Reshaping a minibinder interface against FliS

A binder that lies against protein helices has to cover their nonpolar side chains while accommodating any charges nearby, which are costly to strip of water. The target here, the flagellar secretion chaperone FliS from Ferrimonas, posed this problem with a surface that mixed aliphatic and acidic residues. All structures and binding effects described here were inferred by computation, and none was measured.

Target sequence: MRGSLKAYSKMSVDSQKAEASPHKVVQLLLGGSIDKLIQAKLCIETKQISKKGELTGRTVEILTHLKAALDFEKGGEIADNLSALYEYAIRRITEANAENSGEKLDEVIDLLKTVKEGWDAIPAEHHQLKTPA

Starting minibinder, 63 residues: MSKENKSFYELAKEYAKQGDPLGMLYLILFEFAESHYKNDPDKYKKQVKKYEKRFKIKLKKRQ

Computed backbone of the complex, before any changes:
Amino acid sequence: MRGSLKAYSKMSVDSQKAEASPHKVVQLLLGGSIDKLIQAKLCIETKQISKKGELTGRTVEILTHLKAALDFEKGGEIADNLSALYEYAIRRITEANAENSGEKLDEVIDLLKTVKEGWDAIPAEHHQLKTPA
Amino acid sequence: MSKENKSFYELAKEYAKQGDPLGMLYLILFEFAESHYKNDPDKYKKQVKKYEKRFKIKLKKRQ
């Protein structure tokens, strides 16, 4: 078999995390965002300003990706509300970073935790079970 | 279902129209509950009540 097929096999194995359902990917990205913001808040308290900037910047990148991944044709109003919420969160994180405001980070952490709680409750298995490939 | 419970859903819509993240958030949560508990009205009702209570608490903290 030619090396191009091995590249696909290795890409499949290396992207095994990408075999996670879209629901699982969103769970991981929301969780990662929350964790980074909690760490950024700690960095504010311990005056690690450079690391706080890195963590908030990475979080903005994740939320921008989540916003870009929304399906407005199939998602309807929930996609609109998620998009607006992610826009708010990105703006608030940017403000918190500039001001070194743990309080503004707490606000966003609470918003994202609440979204993730609701997201985690959706039975994604119904979609996966109906798509045998 | 009380008048206040209906009022909180409509209030969330008004807040979301004004760009308020709590309105956006609680509309999202109401939609999630509907999707998750579509075939279980009792669990749906319980989950919606829980989200409405949280929303009311969050609104009071702002005042």

The binder met the target mainly through its second helix, with salt bridges from its third. A script chose the mutations, all in the binder. Each design was built from and compared with the reference, meaning the best design so far.

The first design combined G19F and H36M. Binder Gly19, in a loop, had no steady target contact, while His36 in the second helix lay against target Ala121, Ile122 and Pro123 and hydrogen-bonded to the Ala121 backbone. Computed binding went down sharply, and no reliable complex emerged. Methionine cannot donate that hydrogen bond, though replacing a flexible glycine may also have strained the loop.

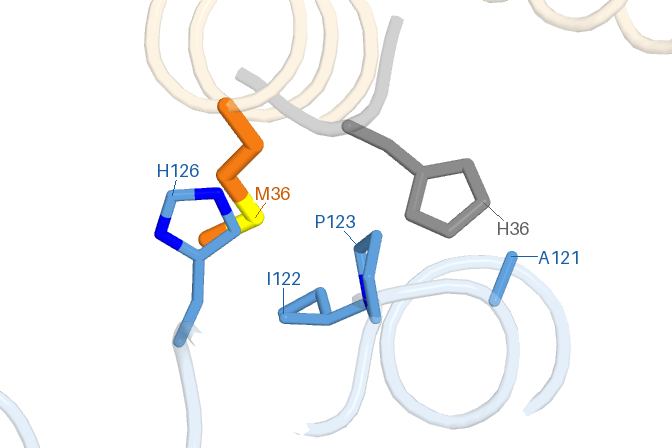
H36M beside target Ala121, Ile122, Pro123 and His126, with the old side chain gray, the new one orange and target residues blue. In every panel, a dashed line is a polar contact in that particular model; only those that persist from model to model count as bonds in the text.

Next came E31I and R54N. Binder Glu31 touched target Ile78 and sat near the like charge of target Glu77, while Arg54 in the binder's third helix formed a salt bridge with target Glu117. The pair was disfavored by the calculation. Ile31 packed against target Glu77 and Ile78, and binder Tyr9 gained a hydrogen bond to Glu77, but Asn54 had no steady partner. The gains apparently fell short, and either mutation could have carried the cost.

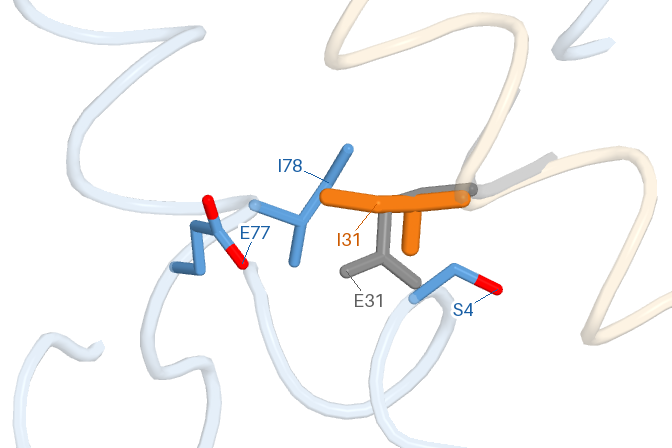
E31I with target Glu77 and Ile78.

P21V and F32D changed two sites on the second helix. Binder Pro21 rested on target Tyr88 and Leu111, and Phe32 sat among target Ile78, Gly118, Trp119 and Ile122. The design scored far below the reference and could not be placed with confidence. Burying a carboxylate where an aromatic ring had been was probably costly, although the valine may have contributed.

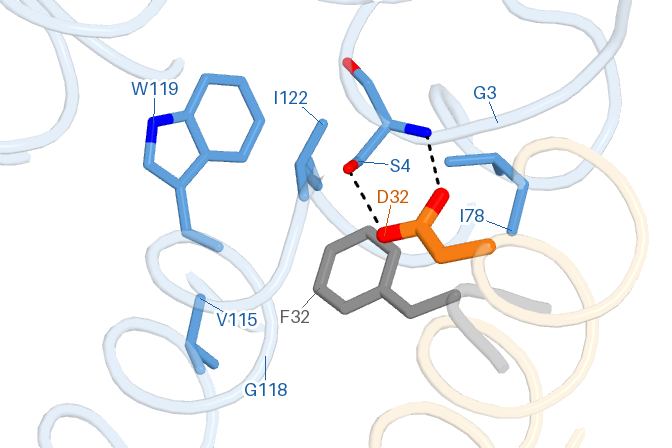
F32D among target Ile78, Val115, Gly118, Trp119 and Ile122.

Another design paired P21A with L29I, replacing the proline against target Tyr88 and Leu111 and a leucine against target Thr114. It was predicted to impair binding, and its pose was uncertain. Both replacements were nonpolar, which suggested that shape or backbone preference mattered at one or both sites.

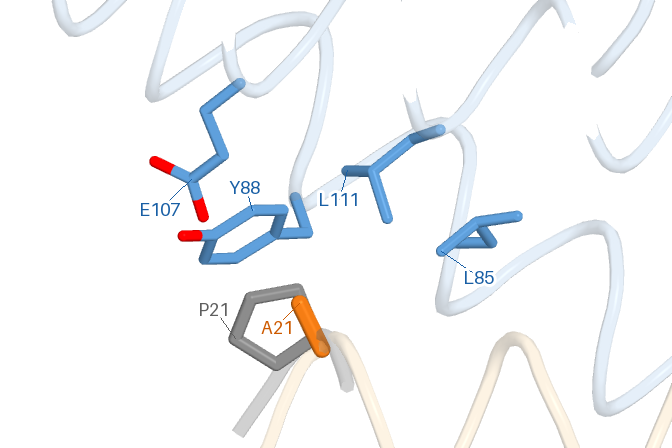
P21A near target Leu85, Tyr88, Glu107 and Leu111.

I28K was tried with K58E. Binder Ile28 contacted target Ile78, Asn81 and Leu82, and Lys58 in the third helix paired with target Asp110. Computed binding fell steeply, leaving no dependable pose. Plausibly, one mutation pushed a charge into a largely nonpolar patch while the other turned attraction into repulsion.

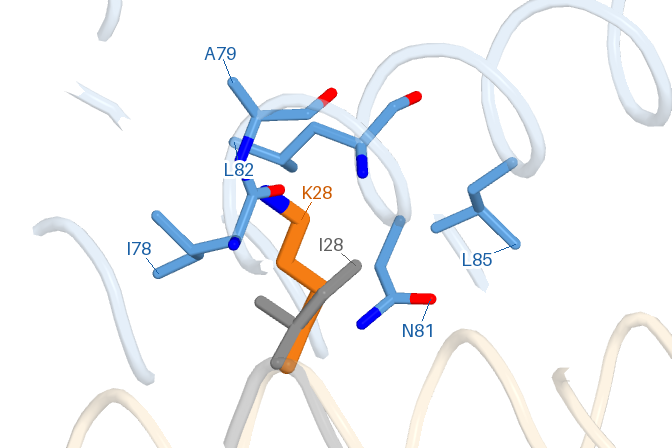
I28K laid onto the earlier design's pose, with target Ile78, Asn81, Leu82 and Leu85.

L25D and H36W followed. Binder Leu25, in the second helix, touched target Leu111, Thr114 and Val115, while His36 met the target from Ala121 to Pro123. The calculation strongly disfavored the design and gave no trustworthy placement. Aspartate probably suited its nonpolar surroundings poorly, and tryptophan may have been too bulky.

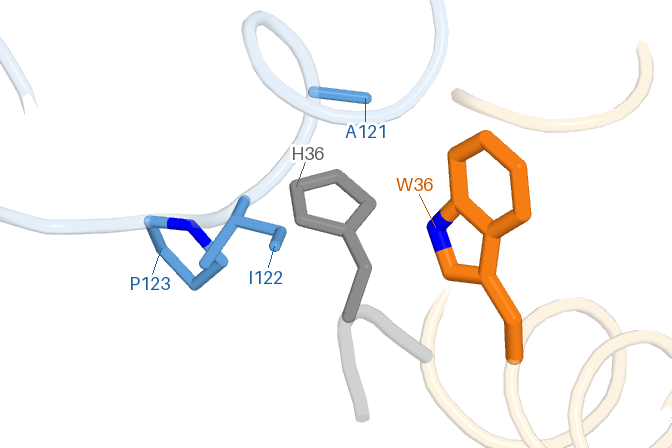
H36W laid onto the earlier design's pose, with target Ala121, Ile122 and Pro123.

S7K came with L25A. Binder Ser7, in the first helix, had no steady target contact, whereas Leu25 lay against target Leu111, Thr114 and Val115. Computed binding went up, and this design became the reference. Lys7 still had no partner, and Ala25 kept only target Thr114. Elsewhere, binder Tyr26 reached target Thr114, Glu31 hydrogen-bonded to target Asn81, His36 traded packing against target Ala121 for His126, and Ile28 lost target Ile78. The smaller side chain may have let the helix settle differently, although the lysine could have helped by complementing the acidic site from a distance.

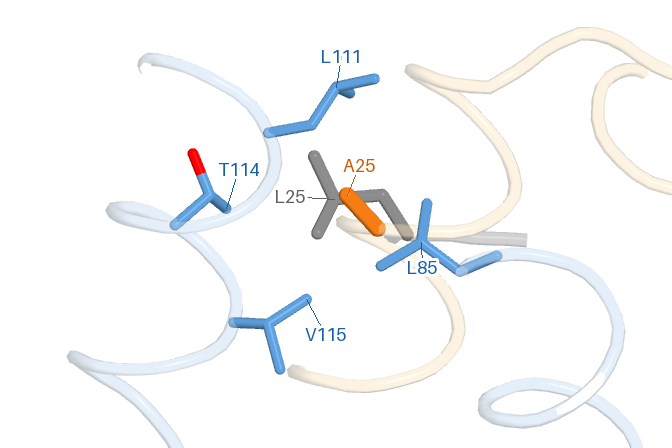
L25A with target Leu85, Leu111, Thr114 and Val115.

On this background came E31D and R54L. Binder Glu31 touched target Ile78 and hydrogen-bonded to Asn81, close to Glu77, while binder Arg54 paired with target Glu117. The result was computed to be highly unfavorable. Asp31 retained only target Ile78, Leu54 merely grazed target Thr114, and binder Ala25 lost that threonine. The shorter acid apparently could not reach its hydrogen-bond partner, but its share of the loss was not isolated.

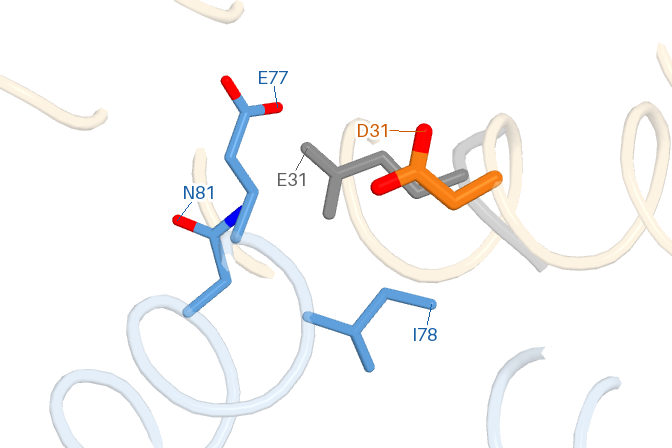
E31D with target Glu77, Ile78 and Asn81.

E31L and S35Y replaced the same glutamate, beside target Glu77, Ile78 and Asn81, and a serine one turn along that only brushed Ile78. This design was predicted to improve binding, and both mutations were carried forward. Leu31 packed against target Glu77 and Ile78, while Tyr35 remained marginal. Target Glu77 gained a hydrogen bond from binder Tyr9 and a salt bridge from binder Lys13, and binder His36 hydrogen-bonded to target His126. Removing a negative charge beside Glu77 was a likely benefit, though the tyrosine could not be discounted.

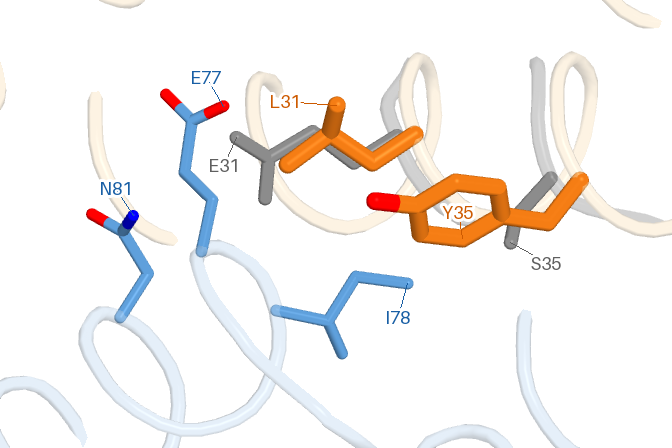
E31L and S35Y with target Glu77, Ile78 and Asn81.

L27I and I28K altered neighbors in the second helix. Binder Leu27 touched target Asn81, and Ile28 touched target Asn81 and Leu82. The design scored far below the reference, with no reliable pose. Lysine at position 28 had now appeared in two large losses, consistent with a penalty for burying its charge.

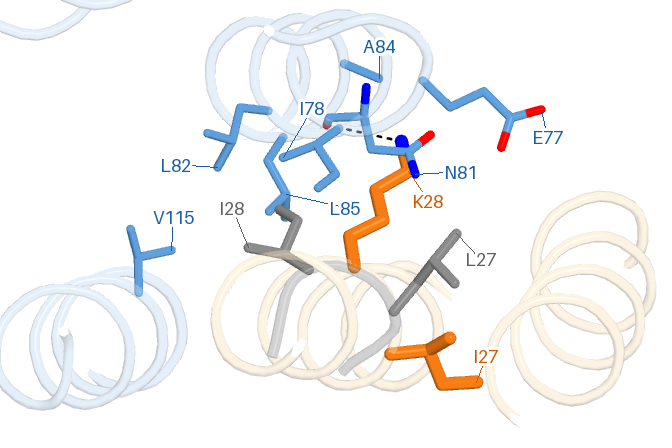
I28K and L27I near target Ile78, Asn81, Leu82 and Leu85.

Y26V and R54L removed a binder ring that lay against target Thr114 and the arginine paired with target Glu117. A large drop in computed binding followed. The complex was too uncertain to show why, though valine's shorter reach and weaker preference for helices offered one possibility.

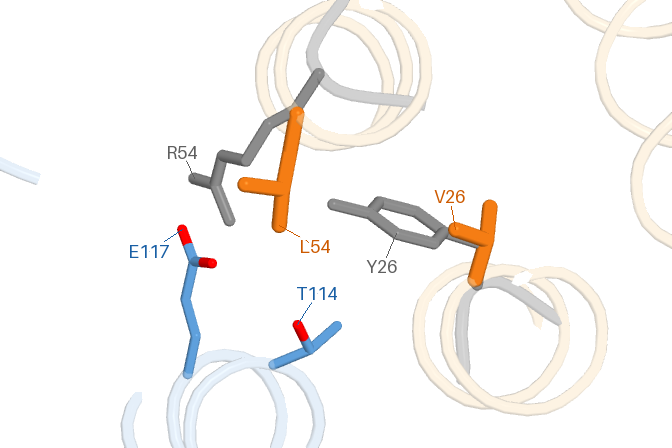
R54L and Y26V with target Thr114 and Glu117.

L31G was combined with H36L. Binder Leu31 covered target Glu77 and Ile78, and His36 touched target Ile122, Pro123 and His126, hydrogen-bonding to the last. The pair was strongly disfavored by the calculation. Gly31 scarcely reached target Ile78, Leu36 kept target Ile122 and Pro123 but lost His126, and the salt bridge from binder Lys13 disappeared. Lost packing, lost polar contacts and a more flexible helix could all have contributed.

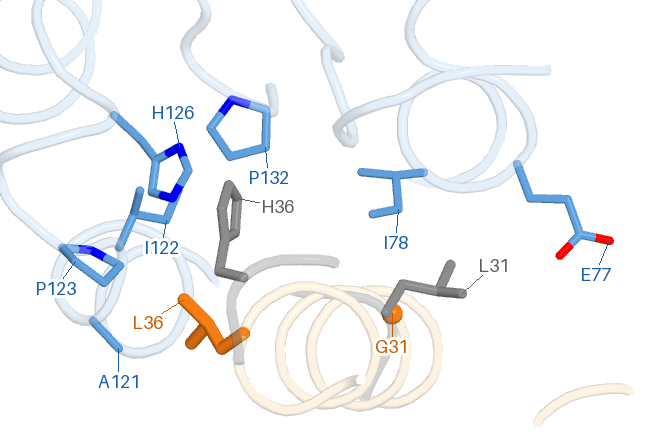
H36L and L31G with target Glu77, Ile78, Ile122, Pro123 and His126.

L27I returned with R54A, changing the leucine against target Asn81 and the arginine bridging to target Glu117. Computed binding was essentially unchanged, and the reference was kept. Ile27 touched target Glu77 and Asn81, binder Leu29 reached target Gly118, and Ala54 had no steady contact. Either the new packing offset the missing salt bridge, or that bridge mattered less than the earlier losses had suggested.

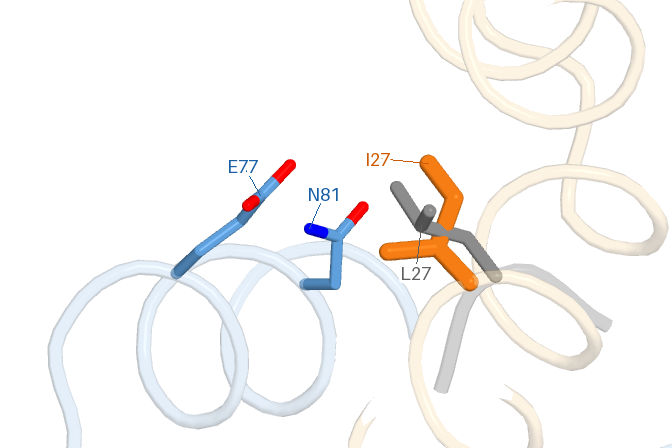
L27I with target Glu77 and Asn81.

L31I was then paired with Y37F. Binder Leu31 rested on target Glu77 and Ile78, while Tyr37, in the second helix, touched target Pro123 and hydrogen-bonded to the backbone of target Ala121. These mutations were predicted to impair binding severely. Ile31 kept the same partners, and Phe37 packed against target Ala121 and Pro123 without the hydrogen bond. The missing hydroxyl was a plausible cause, but so was isoleucine, whose branching near the backbone suits helices less well than leucine's.

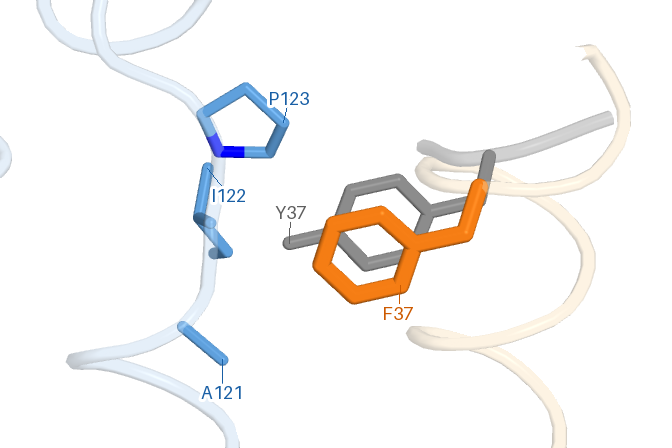
Y37F with target Ala121, Ile122 and Pro123.

L31N and Y51V replaced the leucine against target Glu77 and Ile78 and a third-helix tyrosine that skimmed target Glu117, Gly118 and Ala121. Computed binding went far down. Asn31 held only target Ile78, Val51 made no steady contact, and binder Lys13 and Lys50 lost their salt bridges to target Glu77 and Glu117, respectively. The original side chains may have helped position these other contacts.

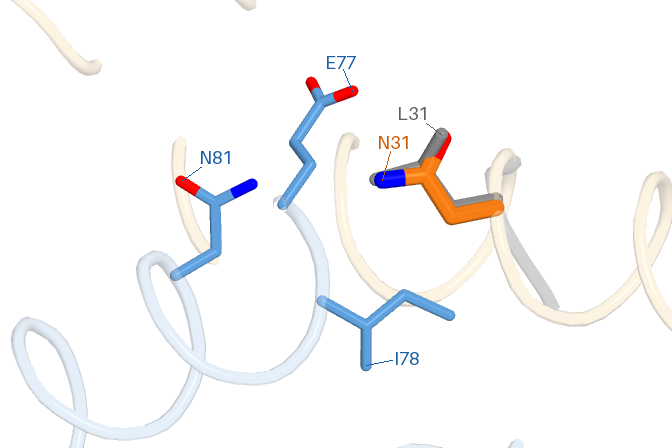
L31N with target Glu77, Ile78 and Asn81.

L27Y was tried with Q47L. Binder Leu27 lay against target Asn81, and Gln47, in the third helix, hardly reached target Ala121. The design scored above the reference and replaced it. Tyr27 packed against target Glu77 and Asn81 and hydrogen-bonded to Glu77, which lost its links to binder Tyr9 and Lys13. Leu47 had no steady contact. The tyrosine may have been a better partner for the carboxylate, although an indirect benefit from leucine remained possible.

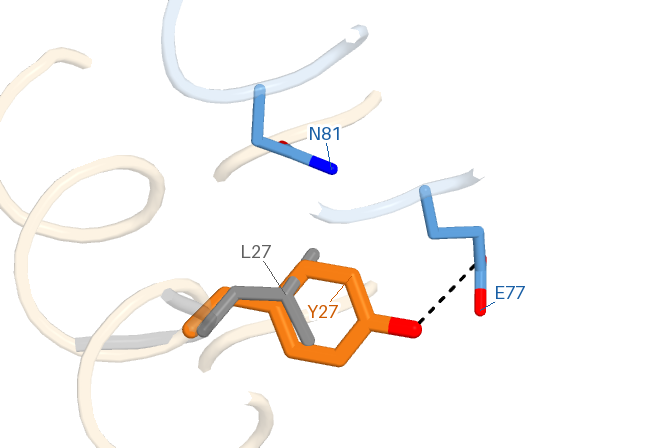
L27Y with target Glu77 and Asn81.

This design was the best overall. It carried S7K, L25A, L27Y, E31L, S35Y and Q47L, scored far above the start in computed binding, and had a confidently predicted interface.

Final sequence: MSKENKKFYELAKEYAKQGDPLGMAYYILFLFAEYHYKNDPDKYKKLVKKYEKRFKIKLKKRQ

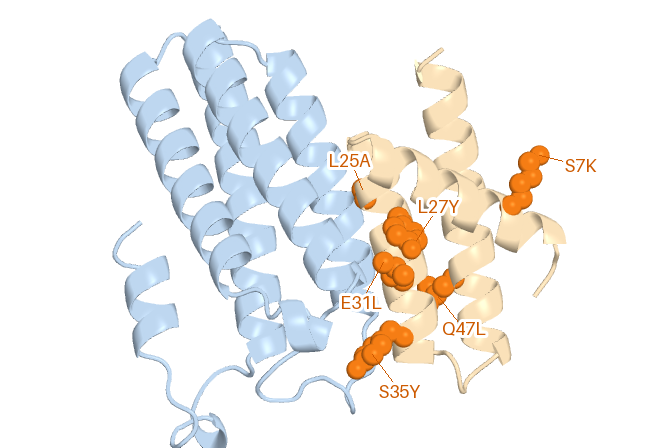
The final complex, with the target pale blue, the binder pale orange and side chains that differ from the start as orange spheres.

The predictions favored a largely nonpolar face on the binder's second helix: Pro21 against target Tyr88 and Leu111, Met24 against target Ala84 and Leu85, Ile28 against target Asn81, Leu82 and Leu85, and aromatic Phe32 against target Ile78, Gly118 and Trp119. A small Ala25 shared target Thr114 with binder Tyr26 and Leu29. Beside target Glu77 and Ile78, the favored binder had a neutral Leu31, a hydrogen-bonding Tyr27 and a Tyr35 that also reached target Pro132.

At the edges, the predictions favored polar rings and positive charges. Binder His36 and Tyr37 hydrogen-bonded to target His126 and the Ala121 backbone, respectively. Binder Lys50 and Arg54 paired with target Glu117, and Lys58 with target Asp110, although Arg54 was dispensable in one design.

Disfavored designs put charges at binder positions 25, 28 or 32, placed an acid at 58, used glycine, aspartate, asparagine or isoleucine at 31, or replaced Pro21, Tyr26, His36, Tyr37 or Tyr51. Because mutations always came in pairs, each of these preferences remained an inference from the predictions.